# Designing a minibinder for a tick protein

A phenylalanine projects from a helix in the middle of this binding site, with greasy side chains around it and lysines and arginines toward the rim. It belongs to the target, a reverse transcriptase zinc-binding domain-containing protein from hard ticks (Ixodidae), of which the sequence here may be a single domain.

Target sequence: MNWGGRHLSIFARATVCNLFFVAKLWYLLQVLSCSRFCIQKIHRVFAVFVWASTWERTSRTNLFRRVRYGGLSLCHLFIRQVVNRFLFLRDQIDPFLRTVIQVHLCGALPDFVVSTCDGQSGPLSAYLKEVAGAYRFLAVRFSLEYLSSVSRKRLTKDLVELSFSPPLYRALYSSLPGQDVLCRVKKMLIPPNMKTFFFNLHAGTLPVKTWLEEKDIFVPWTVNCLLCKQPESIEHVFLDCWDAVFYWDVLQRTLKKELPLTAHGIRYLPVEKTDSVPYDLIMVIGLHSLWKSRMAVRHADIDMRPACHYFTLSINQLLKMYSFFGETPDWLPVLEGLVSLRSVW

Starting minibinder, 90 residues: SPKKYTQEEIEQMLSRPFIEEFFDLMKSFKDEGTSEENIKIVLQIFVDLIKYLLGPDVNVSADQLYDLVKDPNMTSEDYHDALIRILLGQ

Folding the sequences together gives this model.
Amino acid sequence: MNWGGRHLSIFARATVCNLFFVAKLWYLLQVLSCSRFCIQKIHRVFAVFVWASTWERTSRTNLFRRVRYGGLSLCHLFIRQVVNRFLFLRDQIDPFLRTVIQVHLCGALPDFVVSTCDGQSGPLSAYLKEVAGAYRFLAVRFSLEYLSSVSRKRLTKDLVELSFSPPLYRALYSSLPGQDVLCRVKKMLIPPNMKTFFFNLHAGTLPVKTWLEEKDIFVPWTVNCLLCKQPESIEHVFLDCWDAVFYWDVLQRTLKKELPLTAHGIRYLPVEKTDSVPYDLIMVIGLHSLWKSRMAVRHADIDMRPACHYFTLSINQLLKMYSFFGETPDWLPVLEGLVSLRSVW
Amino acid sequence: SPKKYTQEEIEQMLSRPFIEEFFDLMKSFKDEGTSEENIKIVLQIFVDLIKYLLGPDVNVSADQLYDLVKDPNMTSEDYHDALIRILLGQ
Repeated sequence: MNWGGRHLSIFARATVCNLFFVAKLWYLLQVLSCSRFCIQKIHRVFAVFVWASTWERTSRTNLFRRVRYGGLSLCHLFIRQVVNRFLFLRDQIDPFLRTVIQVHLCGALPDFVVSTCDGQSGPLSAYLKEVAGAYRFLAVRFSLEYLSSVSRKRLTKDLVELSFSPPLYRALYSSLPGQDVLCRVKKMLIPPNMKTFFFNLHAGTLPVKTWLEEKDIFVPWTVNCLLCKQPESIEHVFLDCWDAVFYWDVLQRTLKKELPLTAHGIRYLPVEKTDSVPYDLIMVIGLHSLWKSRMAVRHADIDMRPACHYFTLSINQLLKMYSFFGETPDWLPVLEGLVSLRSVW
Repeated sequence: SPKKYTQEEIEQMLSRPFIEEFFDLMKSFKDEGTSEENIKIVLQIFVDLIKYLLGPDVNVSADQLYDLVKDPNMTSEDYHDALIRILLGQ
């Protein structure tokens, strides 16, 4: 039972990071001098928390992308500071403070102050240097008309999207359906480890043997699948190997539904809830079951089982989880029917 | 009575690499001249996170954690074991 458990999905770890480190460190960053180098060290601590490992399987910048665009929606400390400093300038309503700010910034931002000022010749405070820098940073990237009225939330979102282009693994499929898949998986009432598994599958960072070899991680014998002697890639494990082909055939016949069994389909789950049946949720469980069976083979477990066995265990775990939370979704009978997948073939 | 956690349960929420990286950051702040007061503010954020993940009754304080940061004999490998002992009440 995972609700009372201590497992967090990768999505939950990013949320916790935002709630505790980002929100509370922001106040301290207003007092401390914190260079870009310092911010990068702090972001490294966030990354290690999110991955629960010294190894960041995706680029650092992927943490900050919105979940809708393949990331984890972690707040970026530099972007937050830029937005905050700019809005301090734009939204200052106190006429005295506004005049003081304009006098101090007339040299640094001459286009902001159009009238002749008596001008302060003294150095800018560290705070006002950050304000001037934030304005220049944004003015190069956005029109002044946009900046004059944009909300904090919208400006932050647009700056993240401008700063961090979609990752390659999203760009390959950008015109295909299911682009909200990570948002859907994040919200699914499934065990947290299945959510993290799916994130790694989607991002192409699942540790199949060909991926391990690409990362110069020791693969002791061969990158080939132990079952069929073809290279063990993501597509091989989930689509092409004879055990995957058999498993999906059984599941599709049981569901009486064609599942989207392509490189795109396993990553984007484009067949969603239909006739109250959540085929995307079922497919996450199905993909995870194949992975568990593969890991049992890789580790030569005495109790290795086919994917159908792990699927049944996962469905039973899910039914117990729903009972614990008092959830009675209208598709629950479909899950109950899947528990007894026939072993007669 | 408060729930007692195993070391494994704590490590599922607060991994060894994270603990080591966090305390290495705190040591870096100290070496760069950050005041004890400001380091304890950051350590209090970590205490709040620990209590959120493991429950409010966990006995840990920013002062205890600062003792680890200031100890010149602590290495990165030592922080994890020391924190686990504090959290288990040992």

Every structure and binding outcome described here is a computer prediction, and none is a measurement.

That central residue is target Phe21. The binder surrounds it with Phe18 and Phe22 from its helix 2, and Ile45 and Leu49 from its helix 3. Each candidate makes one or two mutations in the binder and is compared with the best design so far.

## The faces of binder helices 2 and 3

The first candidate combines Leu25Met and Glu32Phe, and predicted binding is about unchanged. Methionine, flexible and similarly greasy, lies against target Lys41, Ile42 and Val45 just as leucine does. Binder position 32 trades a salt bridge with target Lys41 for contact with target Phe37. The bridge may be dispensable, or the mutations may offset each other. The starting design stays.

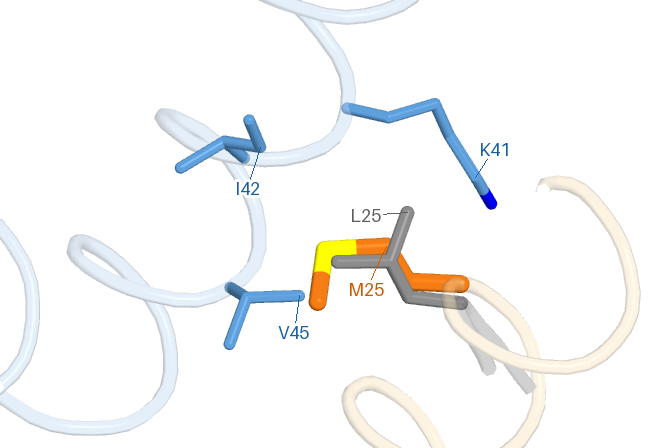
Leu25Met beside target Lys41, Ile42 and Val45, with the old side chain gray, the new one orange and target residues blue. The close-ups each come from a single predicted structure, whose polar contacts are dashed; only those that persist from model to model count as bonds in the text.

Leu49Gln together with Leu53Phe gives a far poorer predicted binder. Binder Leu49 originally rests on target Phe20 and Phe21, while Leu53 only grazes target Arg6, Leu8 and Val16. The candidate has no reliable modelled placement, so its contacts are unknown. A polar amide may sit badly against aromatic rings, or the larger phenylalanine may disturb the fit. Neither mutation is kept.

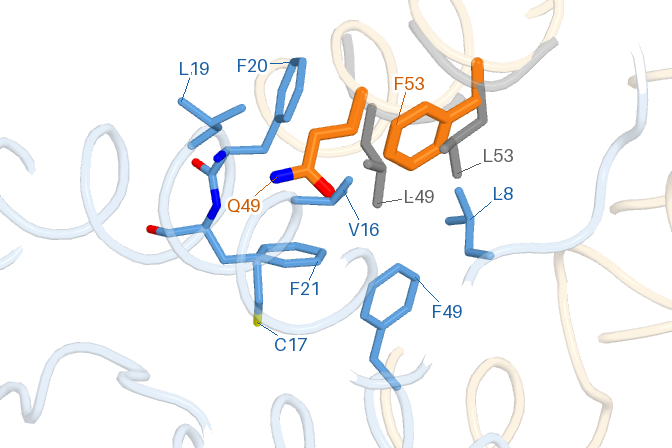
Leu49Gln and Leu53Phe, overlaid on the earlier design's pose, near target Leu8, Val16, Phe20, Phe21 and Phe49.

Leu25Glu is predicted to weaken binding greatly. The leucine's contacts with target Lys41, Ile42 and Val45 give way to a complex too uncertain to interpret. A nearby lysine might seem to invite an acid, but isoleucine and valine offer a carboxylate nothing in return for the water it sheds. Since methionine is tolerated, the position probably needs a hydrophobic side chain. Leucine stays.

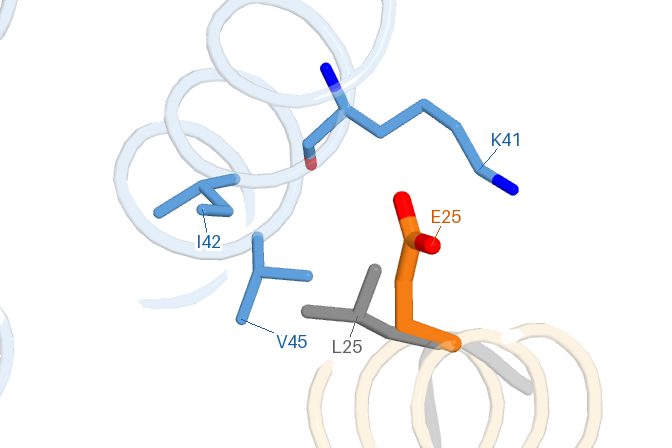
Leu25Glu, overlaid on the earlier design's pose, with target Lys41, Ile42 and Val45.

## The flanks at target Arg44 and Leu28

With Glu21Asp, the candidate comes out behind in the prediction. Binder Glu21 forms a salt bridge with target Arg44 and also lays its side chain against Arg44, Val45 and Val48. Aspartate, one carbon shorter, keeps the bridge but loses that packing, and binder Leu25 slips off target Lys41. A few new contacts appear elsewhere, yet the result suggests that reach matters here as well as charge. Glutamate is retained.

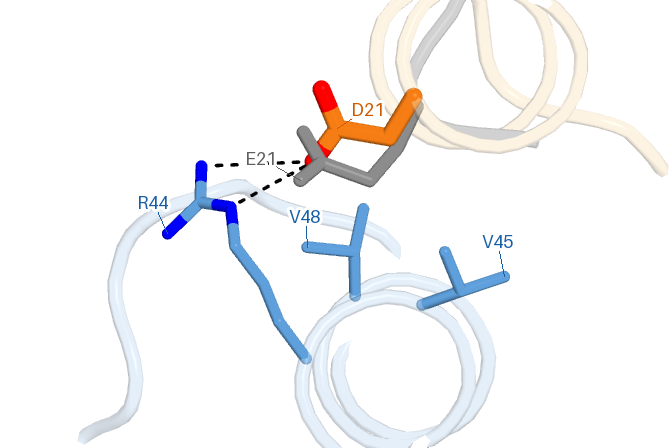
Glu21Asp with target Arg44, Val45 and Val48.

Ile41Met leaves predicted binding much as it was. On binder helix 3, the isoleucine touches target Leu28, and the longer methionine keeps that contact while reaching target Tyr27. Touching more of the target brings no evident gain here, and the mutation is not adopted.

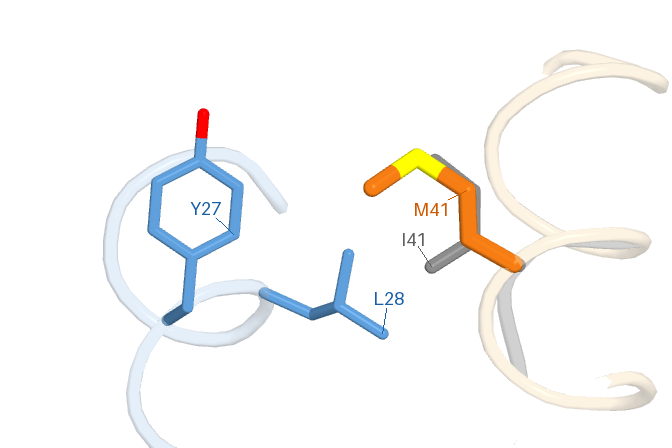
Ile41Met with target Tyr27 and Leu28.

## Around target Phe21, Val45 and Phe49

Phe18Met makes a much poorer predicted binder. The ring of binder Phe18 fits against target Phe21, Val45 and Phe49. Methionine still meets the phenylalanines but misses Val45, and nearby binder Glu21 loses its packing on target Arg44 and Val45. Helix 3 picks up contacts without rescuing the result. A broad, rigid ring probably fills this space in a way a thin chain cannot, and Phe18 remains.

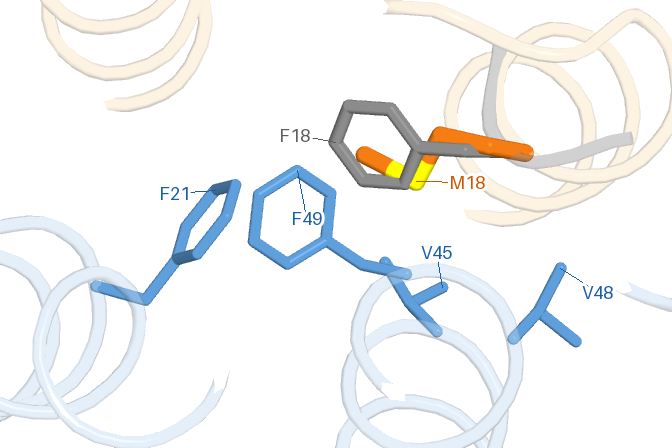
Phe18Met among target Phe21, Val45, Val48 and Phe49.

The candidate carrying Leu53Val falls far behind in the prediction. Binder Leu53 only brushes target Arg6, Leu8 and Val16, and valine similarly brushes target Gly5 and Leu8, so the contacts do not explain the drop. Valine branches close to the backbone and suits helices less well, which could unsettle the end of helix 3. The leucine is kept.

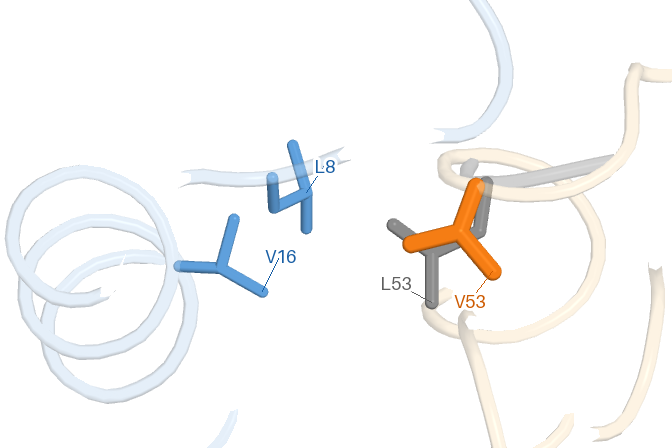
Leu53Val near target Leu8 and Val16.

Pairing Phe18Tyr with Glu21Ser is predicted to weaken binding. Tyrosine preserves the ring's contacts with target Phe21, Val45 and Phe49. Serine loses the salt bridge to target Arg44 and hardly reaches Val45 and Val48, and some packing near the binder's N-terminus also goes. Serine is the more obvious suspect, but a cost from tyrosine's hydroxyl cannot be excluded. Both are set aside.

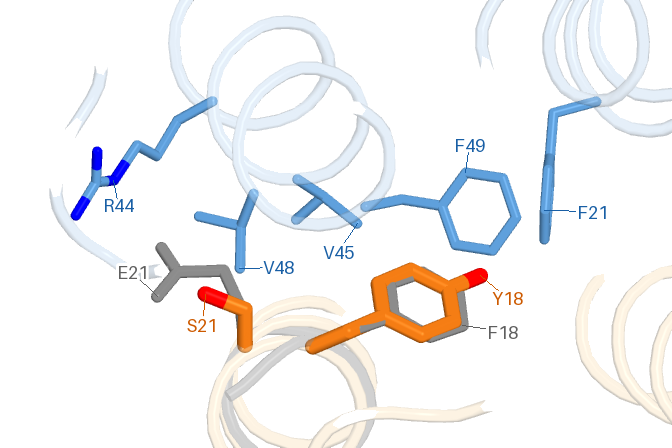
Phe18Tyr and Glu21Ser with target Phe21, Arg44, Val45, Val48 and Phe49.

Glu21Tyr and Leu53Phe together yield a far poorer predicted binder. Tyrosine leans on target Arg44 and Val48, but lacks glutamate's salt bridge and its contact with Val45. Phenylalanine turns a marginal contact into packing on target Leu8 and Phe49, while binder Met13 loses touch with Leu8. The missing charge may contribute, though Leu53Phe has now appeared in two poor candidates and could share the blame. Neither is carried forward.

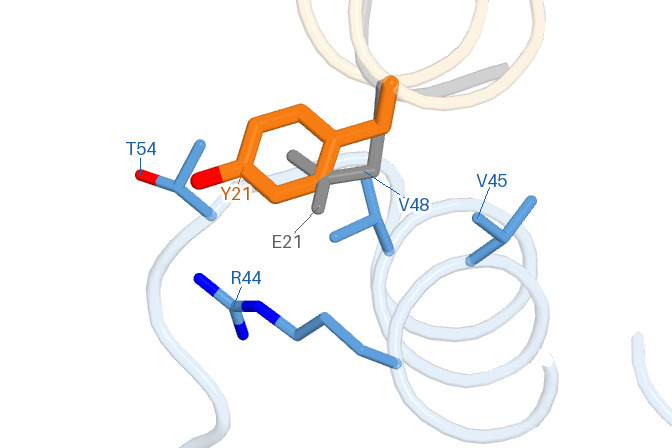
Glu21Tyr with target Arg44, Val45, Val48 and Thr54.

When Phe18Asn is combined with Leu49Ile, the design comes out far behind in the prediction. Both original side chains press on target Phe21, with Phe18 also meeting target Val45 and Phe49, and Leu49 meeting target Phe20. No trustworthy arrangement emerges for the candidate. A small polar asparagine seems ill suited to this greasy hollow, although isoleucine's different branching may also matter. The starting design still stands.

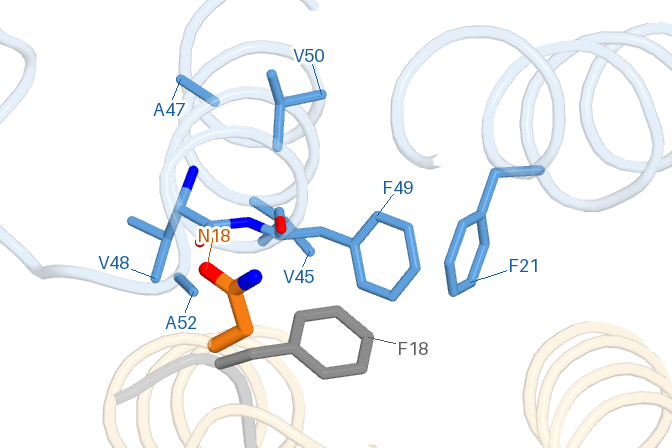
Phe18Asn, overlaid on the earlier design's pose, near target Phe21, Val45, Val48 and Phe49.

## The early turns of binder helix 2

Glu21Pro is predicted to weaken binding severely. Glutamate's hold on target Arg44, Val45 and Val48 is replaced by no dependable binding geometry. Proline has no charge and cannot donate the backbone hydrogen bond that a helix uses, so it plausibly costs both the salt bridge and the local shape. It is not kept.

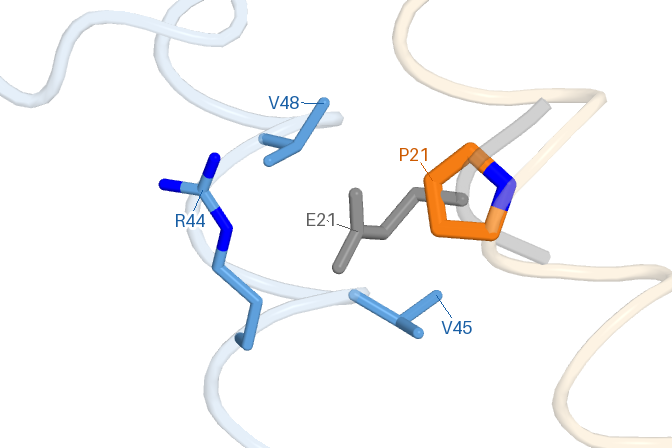
Glu21Pro with target Arg44, Val45 and Val48.

Glu20Met is predicted to strengthen binding. Neither glutamate nor methionine makes a consistent contact with the target from this position, and the only gain is elsewhere, where binder Asn38 meets target Leu28. That contact also appears in poorer candidates, so it is not a convincing explanation, and the effect may be indirect. This candidate becomes the best design so far.

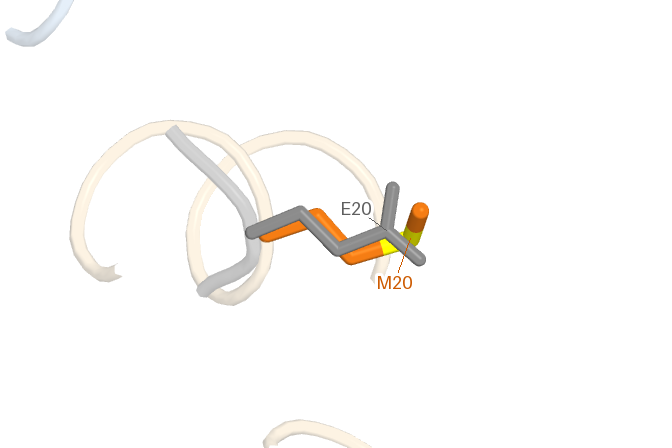
Glu20Met, with no target residue close enough to be drawn.

Adding Glu21Arg to that design produces a much poorer predicted binder. The salt bridge with target Arg44 becomes a meeting of positive charges, and of glutamate's packing only the contact with target Val48 survives. The binder shifts on the target, and its Met13 loses a backbone hydrogen bond to target Arg13. Repulsion is a likely cause, on top of losing glutamate's fit. The design keeps Met20 and Glu21.

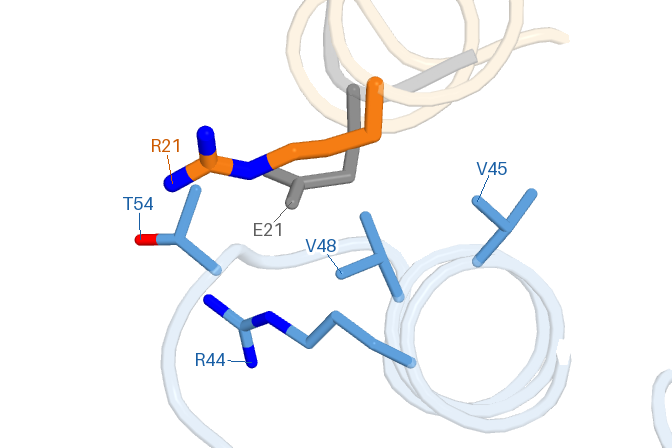
Glu21Arg with target Arg44, Val45, Val48 and Thr54.

## Binder helix 3 and its surroundings

With Gln7Glu and Ile41Arg, the candidate comes out ahead in the prediction. Binder position 7, in helix 1, has no lasting contact with the target before or after. Binder Ile41 only skims target Leu28 in the best design so far, whereas arginine packs against it, and binder Asn38 lets go of that leucine. Arginine's long carbon chain can cover a greasy edge while its charge stays in water, but the gain cannot be assigned to either mutation alone. Both join Met20 in the best design so far.

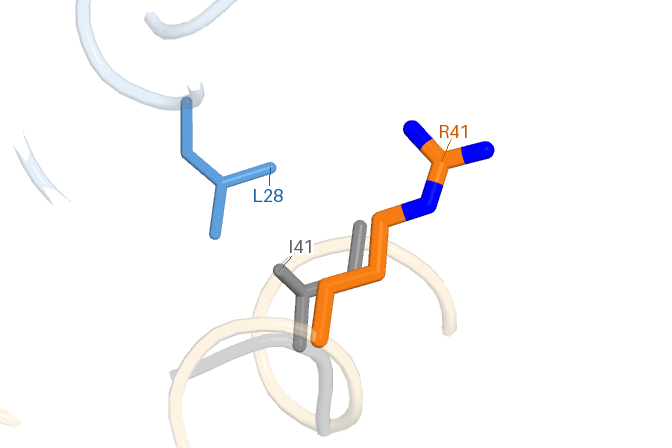
Ile41Arg beside target Leu28.

Phe29Leu with Leu49Phe makes no clear difference to predicted binding. The smaller residue at binder position 29 keeps target Cys38 but loses Leu32. The larger one at position 49 keeps target Phe20 and Phe21 and adds target Val16 and Phe49, while binder Asp48 loses its contact with Phe20. Gains and losses may cancel, or both swaps may be neutral. Neither is adopted.

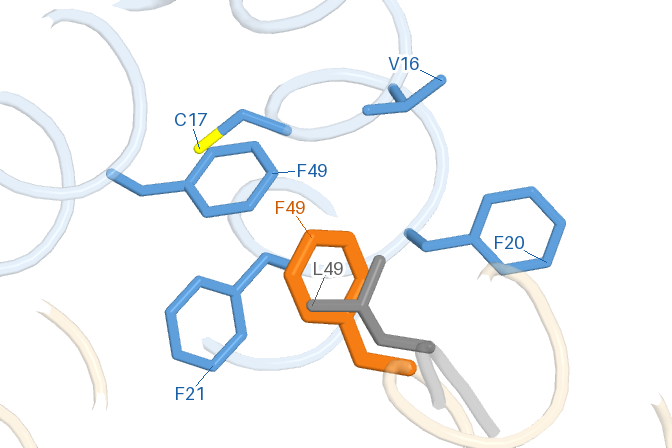
Leu49Phe among target Val16, Cys17, Phe20, Phe21 and Phe49.

## The whole interface

The best design overall carries Gln7Glu, Glu20Met and Ile41Arg. It is a far better predicted binder than the starting design, and its interface is modelled with confidence.

Final sequence: SPKKYTEEEIEQMLSRPFIMEFFDLMKSFKDEGTSEENIKRVLQIFVDLIKYLLGPDVNVSADQLYDLVKDPNMTSEDYHDALIRILLGQ

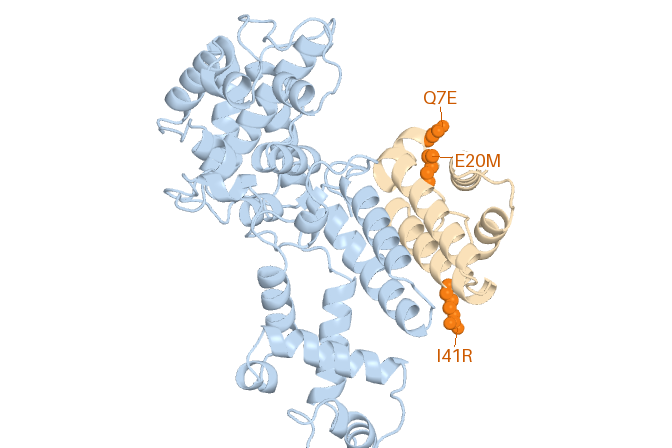
The final complex, with the target pale blue, the binder pale orange and side chains that differ from the start shown as orange spheres.

## What this target wants from a binder

The predictions favor a hydrophobic centre built around target Phe21. Binder position 18 does best with phenylalanine, and position 25 wants a greasy chain such as leucine, with methionine apparently acceptable. Position 49 accommodates leucine and, in the one pairing tried, phenylalanine. Leucine is favored at position 53, which meets target Phe49 in the final model. Binder Phe22, Ile45 and Tyr52 complete this surface, although they are never varied.

At the rim, the predictions favor glutamate at binder position 21, which can both pair with target Arg44 and reach the neighbouring valines. Binder Asp48 forms an untested salt bridge with target Lys24. Position 41 is more permissive, accepting methionine or arginine beside target Leu28. Met20 and the pairing of Glu7 with Arg41 are favored too, even though positions 7 and 20 make no steady contact with the target.

The changes to avoid, by these predictions, are a charge at binder position 25, loss of the ring at 18, valine at 53, and a shorter, positive or helix-breaking residue at 21. Polar residues in the centre and phenylalanine at 53 also look risky, though that evidence comes from paired mutations.